A phenylalanine in the tail of the target stood out at this binding site, an aromatic ring among charged neighbours that a nanobody could reach with both its framework and its binding loops. The target was a HicB-like antitoxin domain-containing protein from Exiguobacterium, possibly just one domain of it, and the binder was a nanobody (VHH) of 126 residues. Every structure and every change in binding described here came from a computational model, and none was measured.

Target sequence: MQKFKYYAVITPDLEDGGFLVRFPDLENVYTEGETLLESVKHAEEVLESMLEVMIDYNDEFSPPSPVSEITIAEGESLVAVEVNVTPKGTTGDFRR

Starting nanobody: QVQLVESGGGLVQAGGSLRLSCAASGRTRSVKIVGWFRQAPGKEREIVGAIFWFNGYAYYADSVRGRVTISRDYAQNTVYLQMNSLKPEDTAVYYCAALKRYGIRALLNPEEVDYWGQGTQVTVSS

Here is the predicted structure of the unmutated complex.
Amino acid sequence: MQKFKYYAVITPDLEDGGFLVRFPDLENVYTEGETLLESVKHAEEVLESMLEVMIDYNDEFSPPSPVSEITIAEGESLVAVEVNVTPKGTTGDFRR
Amino acid sequence: QVQLVESGGGLVQAGGSLRLSCAASGRTRSVKIVGWFRQAPGKEREIVGAIFWFNGYAYYADSVRGRVTISRDYAQNTVYLQMNSLKPEDTAVYYCAALKRYGIRALLNPEEVDYWGQGTQVTVSS
């Protein structure tokens, strides 16, 4: 089991309601939620799932940036997201 | 609350191509991951691949890597399975499956799948 900690940026969706979630260091990892709390839960789930897949595929991905290197716009929230990923990955039959 | 309907199956000659569709209806907003499975006669149902609905990232089983592509049409709530270079060994009923949560490893256990389609038959002749 390996721990990963990335920062997510959560942005209110003023047009459609709810919240959009992105990871500055992981451009292919994003999600959304109806409430702020739901969006944090989804952020944890999507991060864990995408890291599992990328590790199983031996895909490269950026290491987490320190918080001092992350900028957010007015109205956005910055959330630290910590997940645990099994080092050997149970989806080892999947490939790109 | 979510219904999945596969289509596009049929009879095709070896070496040919076929595109399967999985149309989702109902409360589709809750769907996070869509998977494709297949089951040949006398065999266990096996995963073909899966796609994260929101970002389009797709993931494939070793047995089909290089020959299939999974994509989605966000506006039509539809996921496609494009199969190329078909072999008689690809003959199976193909099922679409959906998860309401992230957690791609749930696809390894059929009991963890939230919704199943009815399946579509693909037959590859020599």

Residues are numbered sequentially along each chain, without an antibody numbering scheme. In the starting model, the binder's CDR2 lay across a strand of the target, at Tyr30 and Thr31, and a helical surface carrying Ser49, Met50 and Val53. CDR3 reached the same surface and the target's Glu45, Val46 and Glu52. The tail phenylalanine, Phe94, met the binder's Ile47, Tyr59 and Leu108. Each variant was made from the best design so far, called the incumbent, and compared with it.

The variant combining Phe54Ala and Tyr57Glu, both in CDR2, was predicted to bind far more weakly than the incumbent. The binder's Phe54 had rested on the target's Tyr30 and Thr31, while its Tyr57 had packed against the target's Met50, Val53 and Arg96 and hydrogen-bonded to Asp59. The variant could not be placed on the target with confidence, so its contacts were unknown. Stripping away both rings and bringing a carboxylate near Asp59 were plausible costs, but neither mutation could be blamed alone. The starting design stayed.

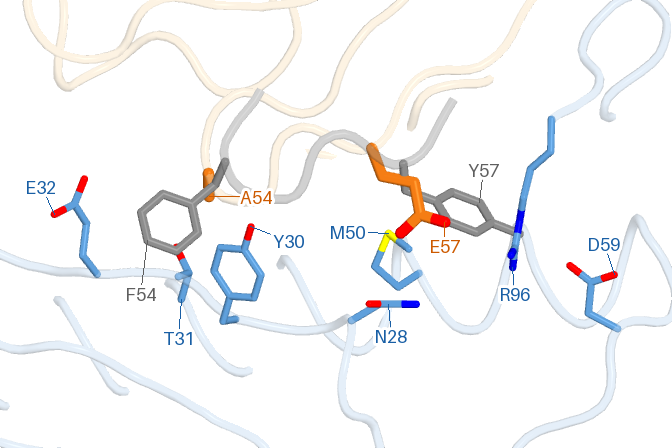
Phe54Ala and Tyr57Glu near the target's Tyr30, Thr31, Met50 and Asp59, with old side chains in gray, new ones in orange and target residues in blue. Dashes in these pictures mark polar contacts in a single prediction; the text counts only contacts that most of the models share.

When Tyr102Leu and Glu112Asp were assessed together in CDR3, the binder underperformed the incumbent in the model. Tyr102 had hydrogen-bonded to the target's Thr31 and packed on Thr31, Glu45 and Val46. Leucine still touched Glu45 and Val46, and its backbone bonded to Ser49, but it lost Thr31. Position 112 made no lasting contact with either side chain, which made position 102 the likelier cause. Both mutations were dropped.

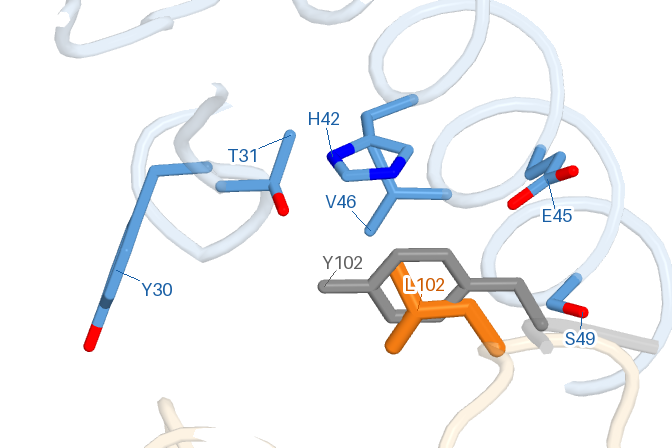
Tyr102Leu beside the target's Thr31, Glu45, Val46 and Ser49.

Phe54Leu on its own gave a predicted gain in affinity. Leucine packed on the target's Tyr30 and Thr31 just as phenylalanine had, and the backbone of the binder's Tyr102 gained a hydrogen bond to Ser49. The strand apparently did not need an aromatic partner, and a smaller, more flexible hydrophobic side chain may have let the neighbouring loop settle closer. This variant became the incumbent.

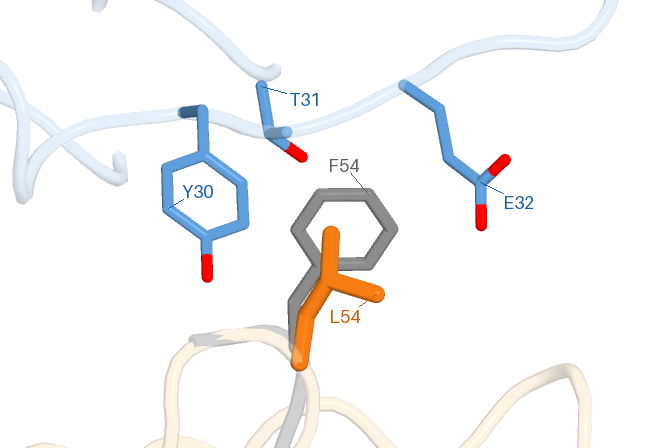
Phe54Leu against the target's Tyr30, Thr31 and Glu32.

With Gly103Arg and Leu108Asp in CDR3, interaction with the target was predicted to be favoured. Leu108 had no stable contact in the incumbent, whereas aspartate formed a salt bridge with the target's Lys88. Arg103, like the glycine before it, only grazed Ser49. Elsewhere, the binder's Arg101 gained a salt bridge to Glu45 and its Ile104 a backbone hydrogen bond to Ser49, while its Arg105 lost a salt bridge to Glu52. An acid near the lysine and an extra positive charge near an acidic helix both made chemical sense, but their contributions could not be separated. Both were carried forward.

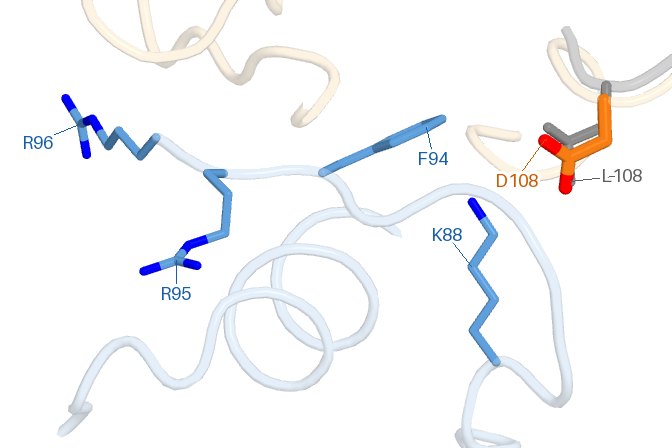
Leu108Asp near the target's Lys88, Phe94, Arg95 and Arg96.

For Leu54Phe with Tyr57Phe, the computed binding was about unchanged. The restored Phe54 added the target's Glu32 to its contacts with Tyr30 and Thr31. Without a hydroxyl, the binder's position 57 lost its hydrogen bond to Asp59, and the ring kept Met50 but traded Val53 and Met54 for Asn28. The binder also gained packing on the target's His42 and lost the bridge from Arg101 to Glu45. Since leucine had earlier been preferred at 54, opposing effects may have cancelled. The incumbent was retained.

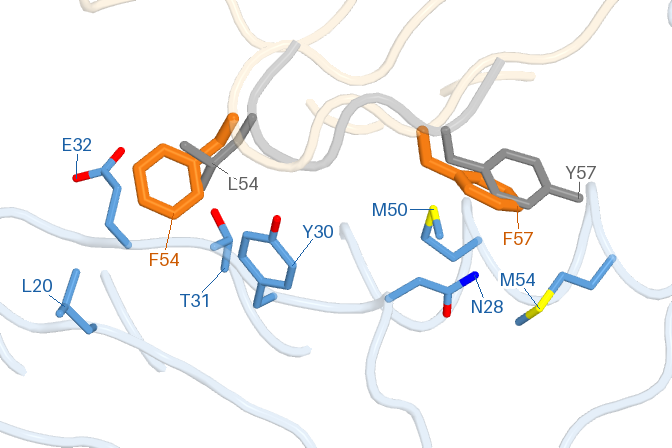
Leu54Phe and Tyr57Phe among the target's Asn28, Tyr30, Thr31, Glu32, Met50 and Met54.

What Ile104Leu did, according to the model, was reduce binding sharply. This CDR3 isoleucine had packed on the target's Ser49, Glu52 and Val53, with its backbone hydrogen-bonded to Ser49. Leucine kept only the Val53 contact, and the binder's Arg101 lost its bridge to Glu45. The two side chains are isomers, but isoleucine branches next to the backbone, and that shape probably both fitted the helix and steadied the loop. Isoleucine was kept.

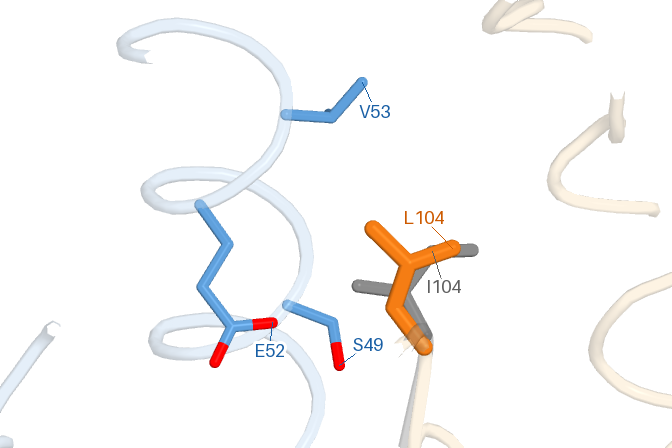
Ile104Leu facing the target's Ser49, Glu52 and Val53.

The Tyr102Met variant was expected to bind more weakly than the incumbent. Methionine preserved the packing on the target's Glu45 and Val46 and the backbone bond to Ser49, but, like leucine, gave up all contact with Thr31. The binder's Arg105 regained its bridge to Glu52, evidently without making up the difference. Hydrophobic bulk alone seemed insufficient here, and the mutation was discarded.

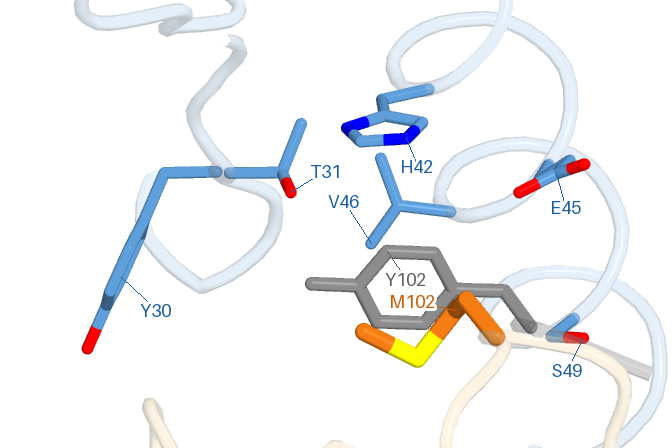
Tyr102Met with the target's Thr31, Glu45, Val46 and Ser49.

Tested at the same position, Tyr102His fell short of the incumbent in predicted binding. Histidine offered a ring and hydrogen-bonding atoms, yet it too held the target's Glu45, Val46 and Ser49 while missing Thr31. The backbone of the binder's Leu54 picked up a bond to Tyr30. The result suggested that a polar group had to be positioned to reach the threonine, and tyrosine stayed.

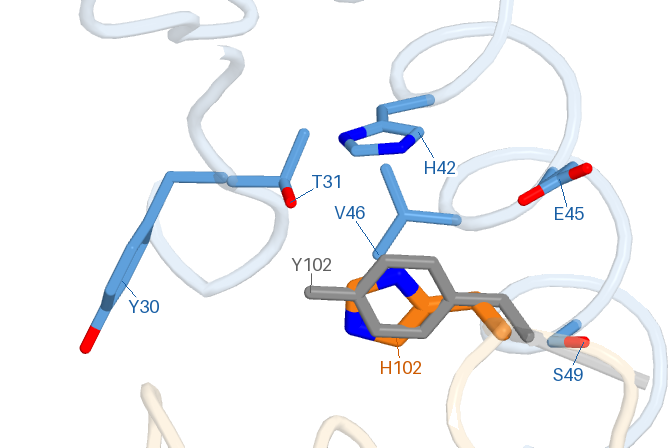
Tyr102His near the target's Thr31, His42, Glu45 and Val46.

Tyr102Glu brought a gain in predicted affinity. Glutamate kept the hydrogen bond to the target's Thr31, the packing on Thr31, Glu45 and Val46, and the backbone bond to Ser49, and it added a backbone bond to Glu45. In CDR1, the binder's Arg27 formed a salt bridge with Glu34, and its Arg29 bonded to the backbone of Asp16 and Gly17. Some helix contacts from the binder's Phe52, Ile104 and Arg105 disappeared. An acid beside Glu45 might look unpromising, but a carboxylate is a strong acceptor for a threonine hydroxyl, and the nearby binder arginines may have buffered its charge. This variant became the incumbent.

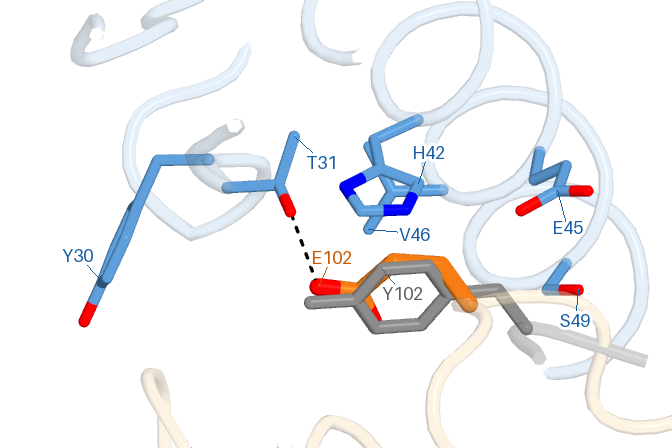
Tyr102Glu among the target's Thr31, His42, Glu45, Val46 and Ser49.

Under Glu102Gln, the modelled interaction was disfavoured. Glutamine still hydrogen-bonded to the target's Thr31 and kept Val46 and Ser49, but it lost the packing on Thr31 and all contact with Glu45. The new CDR1 contacts vanished too, although salt bridges formed from the binder's Arg105 to Asp56 and from its Asp108 to Lys88. A bond to Thr31 was therefore not the whole explanation for glutamate's advantage, and the charge itself probably mattered. Glutamate was retained.

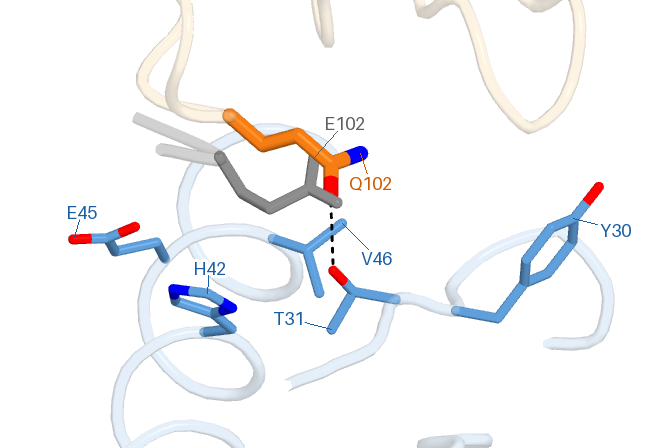
Glu102Gln beside the target's Thr31, His42, Glu45 and Val46.

For Glu102Leu with Asp108Leu, the prediction was greatly weakened binding. Leu102 lost the target's Thr31 and the backbone bond to Glu45. In the incumbent, Asp108 now lay against the target's Asp93 and Phe94 and hydrogen-bonded to the Phe94 backbone, whereas leucine only packed on Phe94. The same CDR1 contacts were lost, and new contacts with the target's Arg95 and Arg96 did not compensate. Removing both acids may have compounded the damage, though their shares were unknown. Neither mutation was kept.

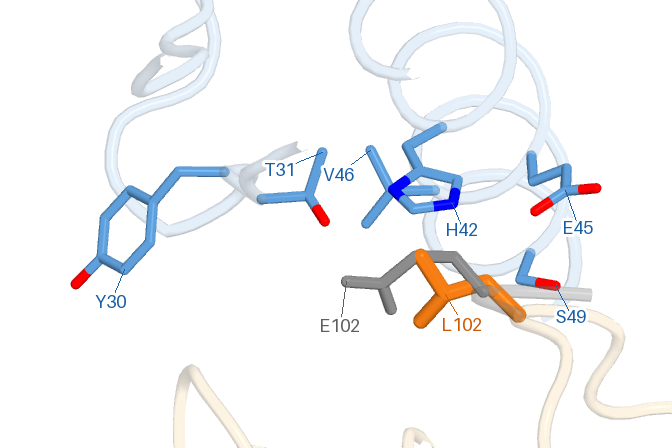
Glu102Leu near the target's Thr31, Glu45, Val46 and Ser49.

The effect of Ala58Val in CDR2 was to reduce predicted binding. Alanine had only brushed the target's Tyr57, and valine brushed that residue and Val53, so the local contacts did not explain the result. Farther away, the binder's Arg27 lost Glu34, its Ile47 lost Phe94, and its Tyr57 lost the target's Tyr57, while its Arg105 gained Phe94. The added bulk may have shifted the binder slightly. Alanine stayed.

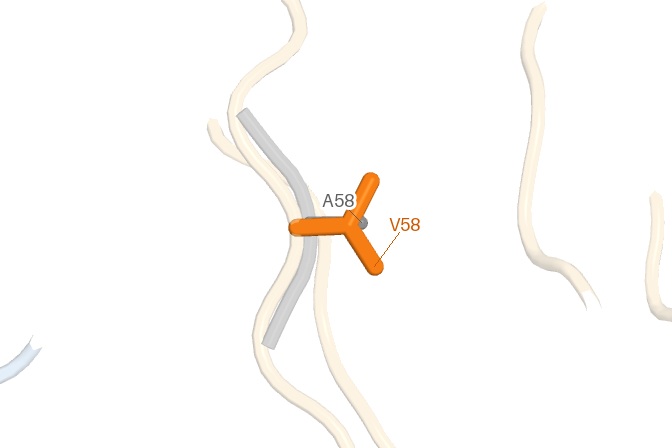
Ala58Val, with no target residue close enough to be drawn.

The Tyr57Ile variant was predicted to bind about as well as the incumbent. The binder's tyrosine had packed on the target's Met50, Val53, Met54 and Tyr57 and hydrogen-bonded to Asp59. Isoleucine kept only Met50, and the binder's Arg101 and Ile104 also lost some packing. That so much could go at no clear cost suggested that neither the ring nor the bond to Asp59 was essential. The incumbent held its place.

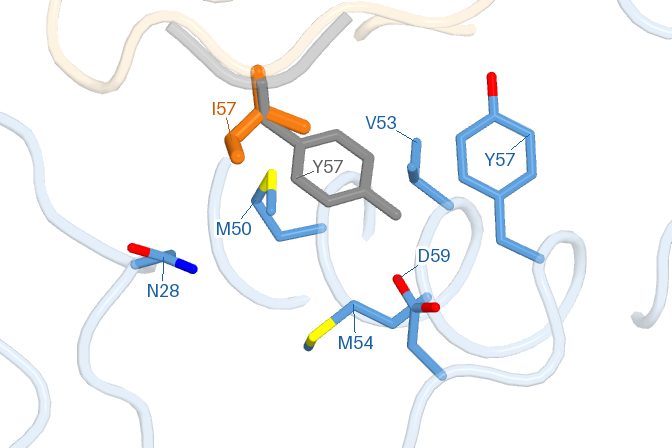
Tyr57Ile facing the target's Met50, Val53, Met54, Tyr57 and Asp59.

Assessed in the model, Asp108Lys performed worse than the incumbent. Lysine left the target's Asp93 and Phe94 and packed on Thr90 instead. The binder's Arg105 found Glu48 and Thr90, but Arg27 and Arg29 lost their contacts with Glu34, Asp16 and Gly17. A positive charge may have been unwelcome near a target tail bearing Lys88, Arg95 and Arg96. The mutation was dropped.

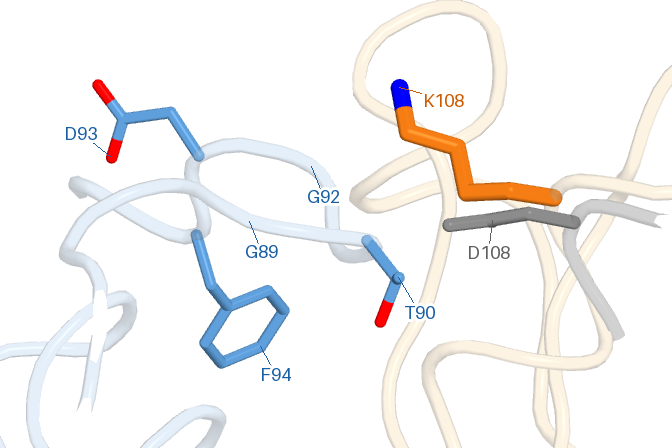
Asp108Lys near the target's Thr90, Asp93 and Phe94.

Asp108Glu left predicted affinity roughly level. The longer acid made no persistent contact with the target, giving up aspartate's hold on Asp93 and Phe94. Taken with the lysine result, this implied that the charge at position 108 mattered more than any particular contact. Aspartate remained.

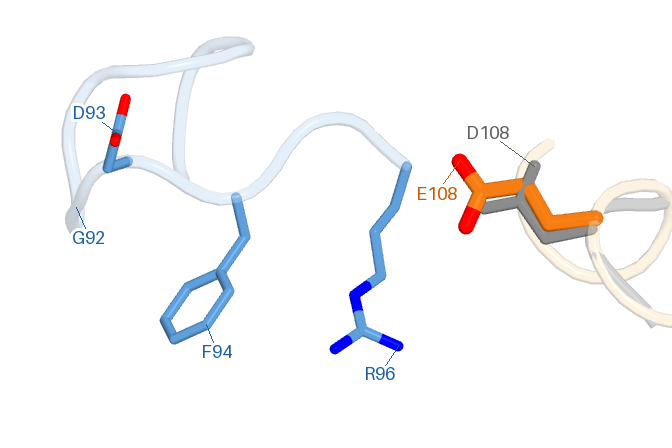
Asp108Glu with the target's Gly92, Asp93, Phe94 and Arg96.

With Tyr57Trp, interaction was computed to be less favourable. Tryptophan kept the target's Met50 and Met54 and reached Asn28, but lost Val53, Tyr57 and the bond to Asp59. The binder's Arg27 also lost its bridge to Glu34. Isoleucine had shed those same contacts at position 57 without clear penalty, so the bulk of the indole was the more likely problem. Tyrosine was kept.

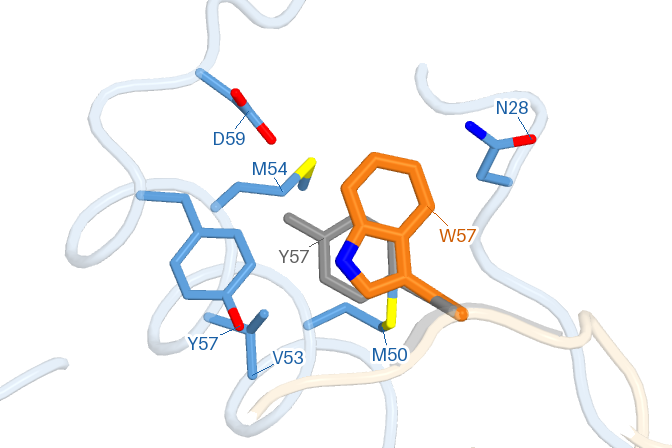
Tyr57Trp among the target's Asn28, Met50, Val53, Met54, Tyr57 and Asp59.

The best design overall was thus the one carrying Phe54Leu, Tyr102Glu, Gly103Arg and Leu108Asp. It was predicted to bind far better than the starting nanobody, and its interface was modelled with confidence.

Final nanobody: QVQLVESGGGLVQAGGSLRLSCAASGRTRSVKIVGWFRQAPGKEREIVGAIFWLNGYAYYADSVRGRVTISRDYAQNTVYLQMNSLKPEDTAVYYCAALKRERIRALDNPEEVDYWGQGTQVTVSS

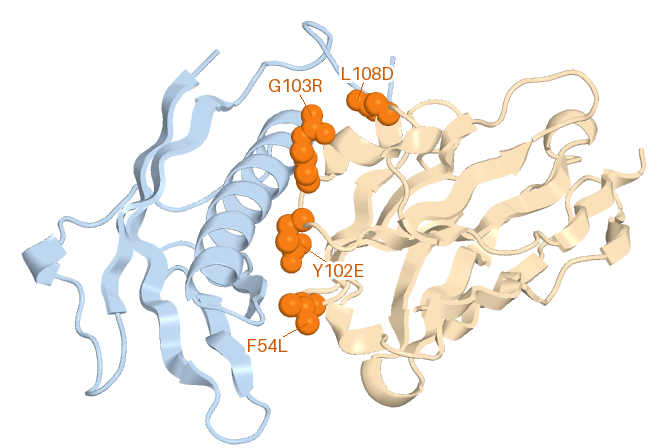
The whole final complex, with the target in pale blue, the binder in pale orange and the side chains that differ from the start as orange spheres.

For this target, the predictions favoured a binder anchored by CDR3 between the strand at Thr31 and the helix around Ser49. Binder position 102 did best as glutamate, bonding to Thr31 and holding Glu45, while leucine, methionine and histidine missed the threonine and glutamine was an inadequate substitute. Position 104 called for isoleucine against Ser49 and Val53, with even leucine costly. Position 108, facing the target's tail, accepted either acid and disfavoured lysine.

In CDR2, the predictions preferred leucine to phenylalanine at 54, against the target's Tyr30 and Thr31, and alanine to valine at 58. Position 57 suited a medium-sized or single-ring hydrophobic side chain on Met50, and they argued against tryptophan there, or glutamate paired with alanine at 54. Around this core, the favoured design kept Ile47 and Tyr59 on the target's Phe94 and set Arg27, Arg29, Lys32, Arg101 and Arg105 against the target's acidic residues, although those positions were never varied.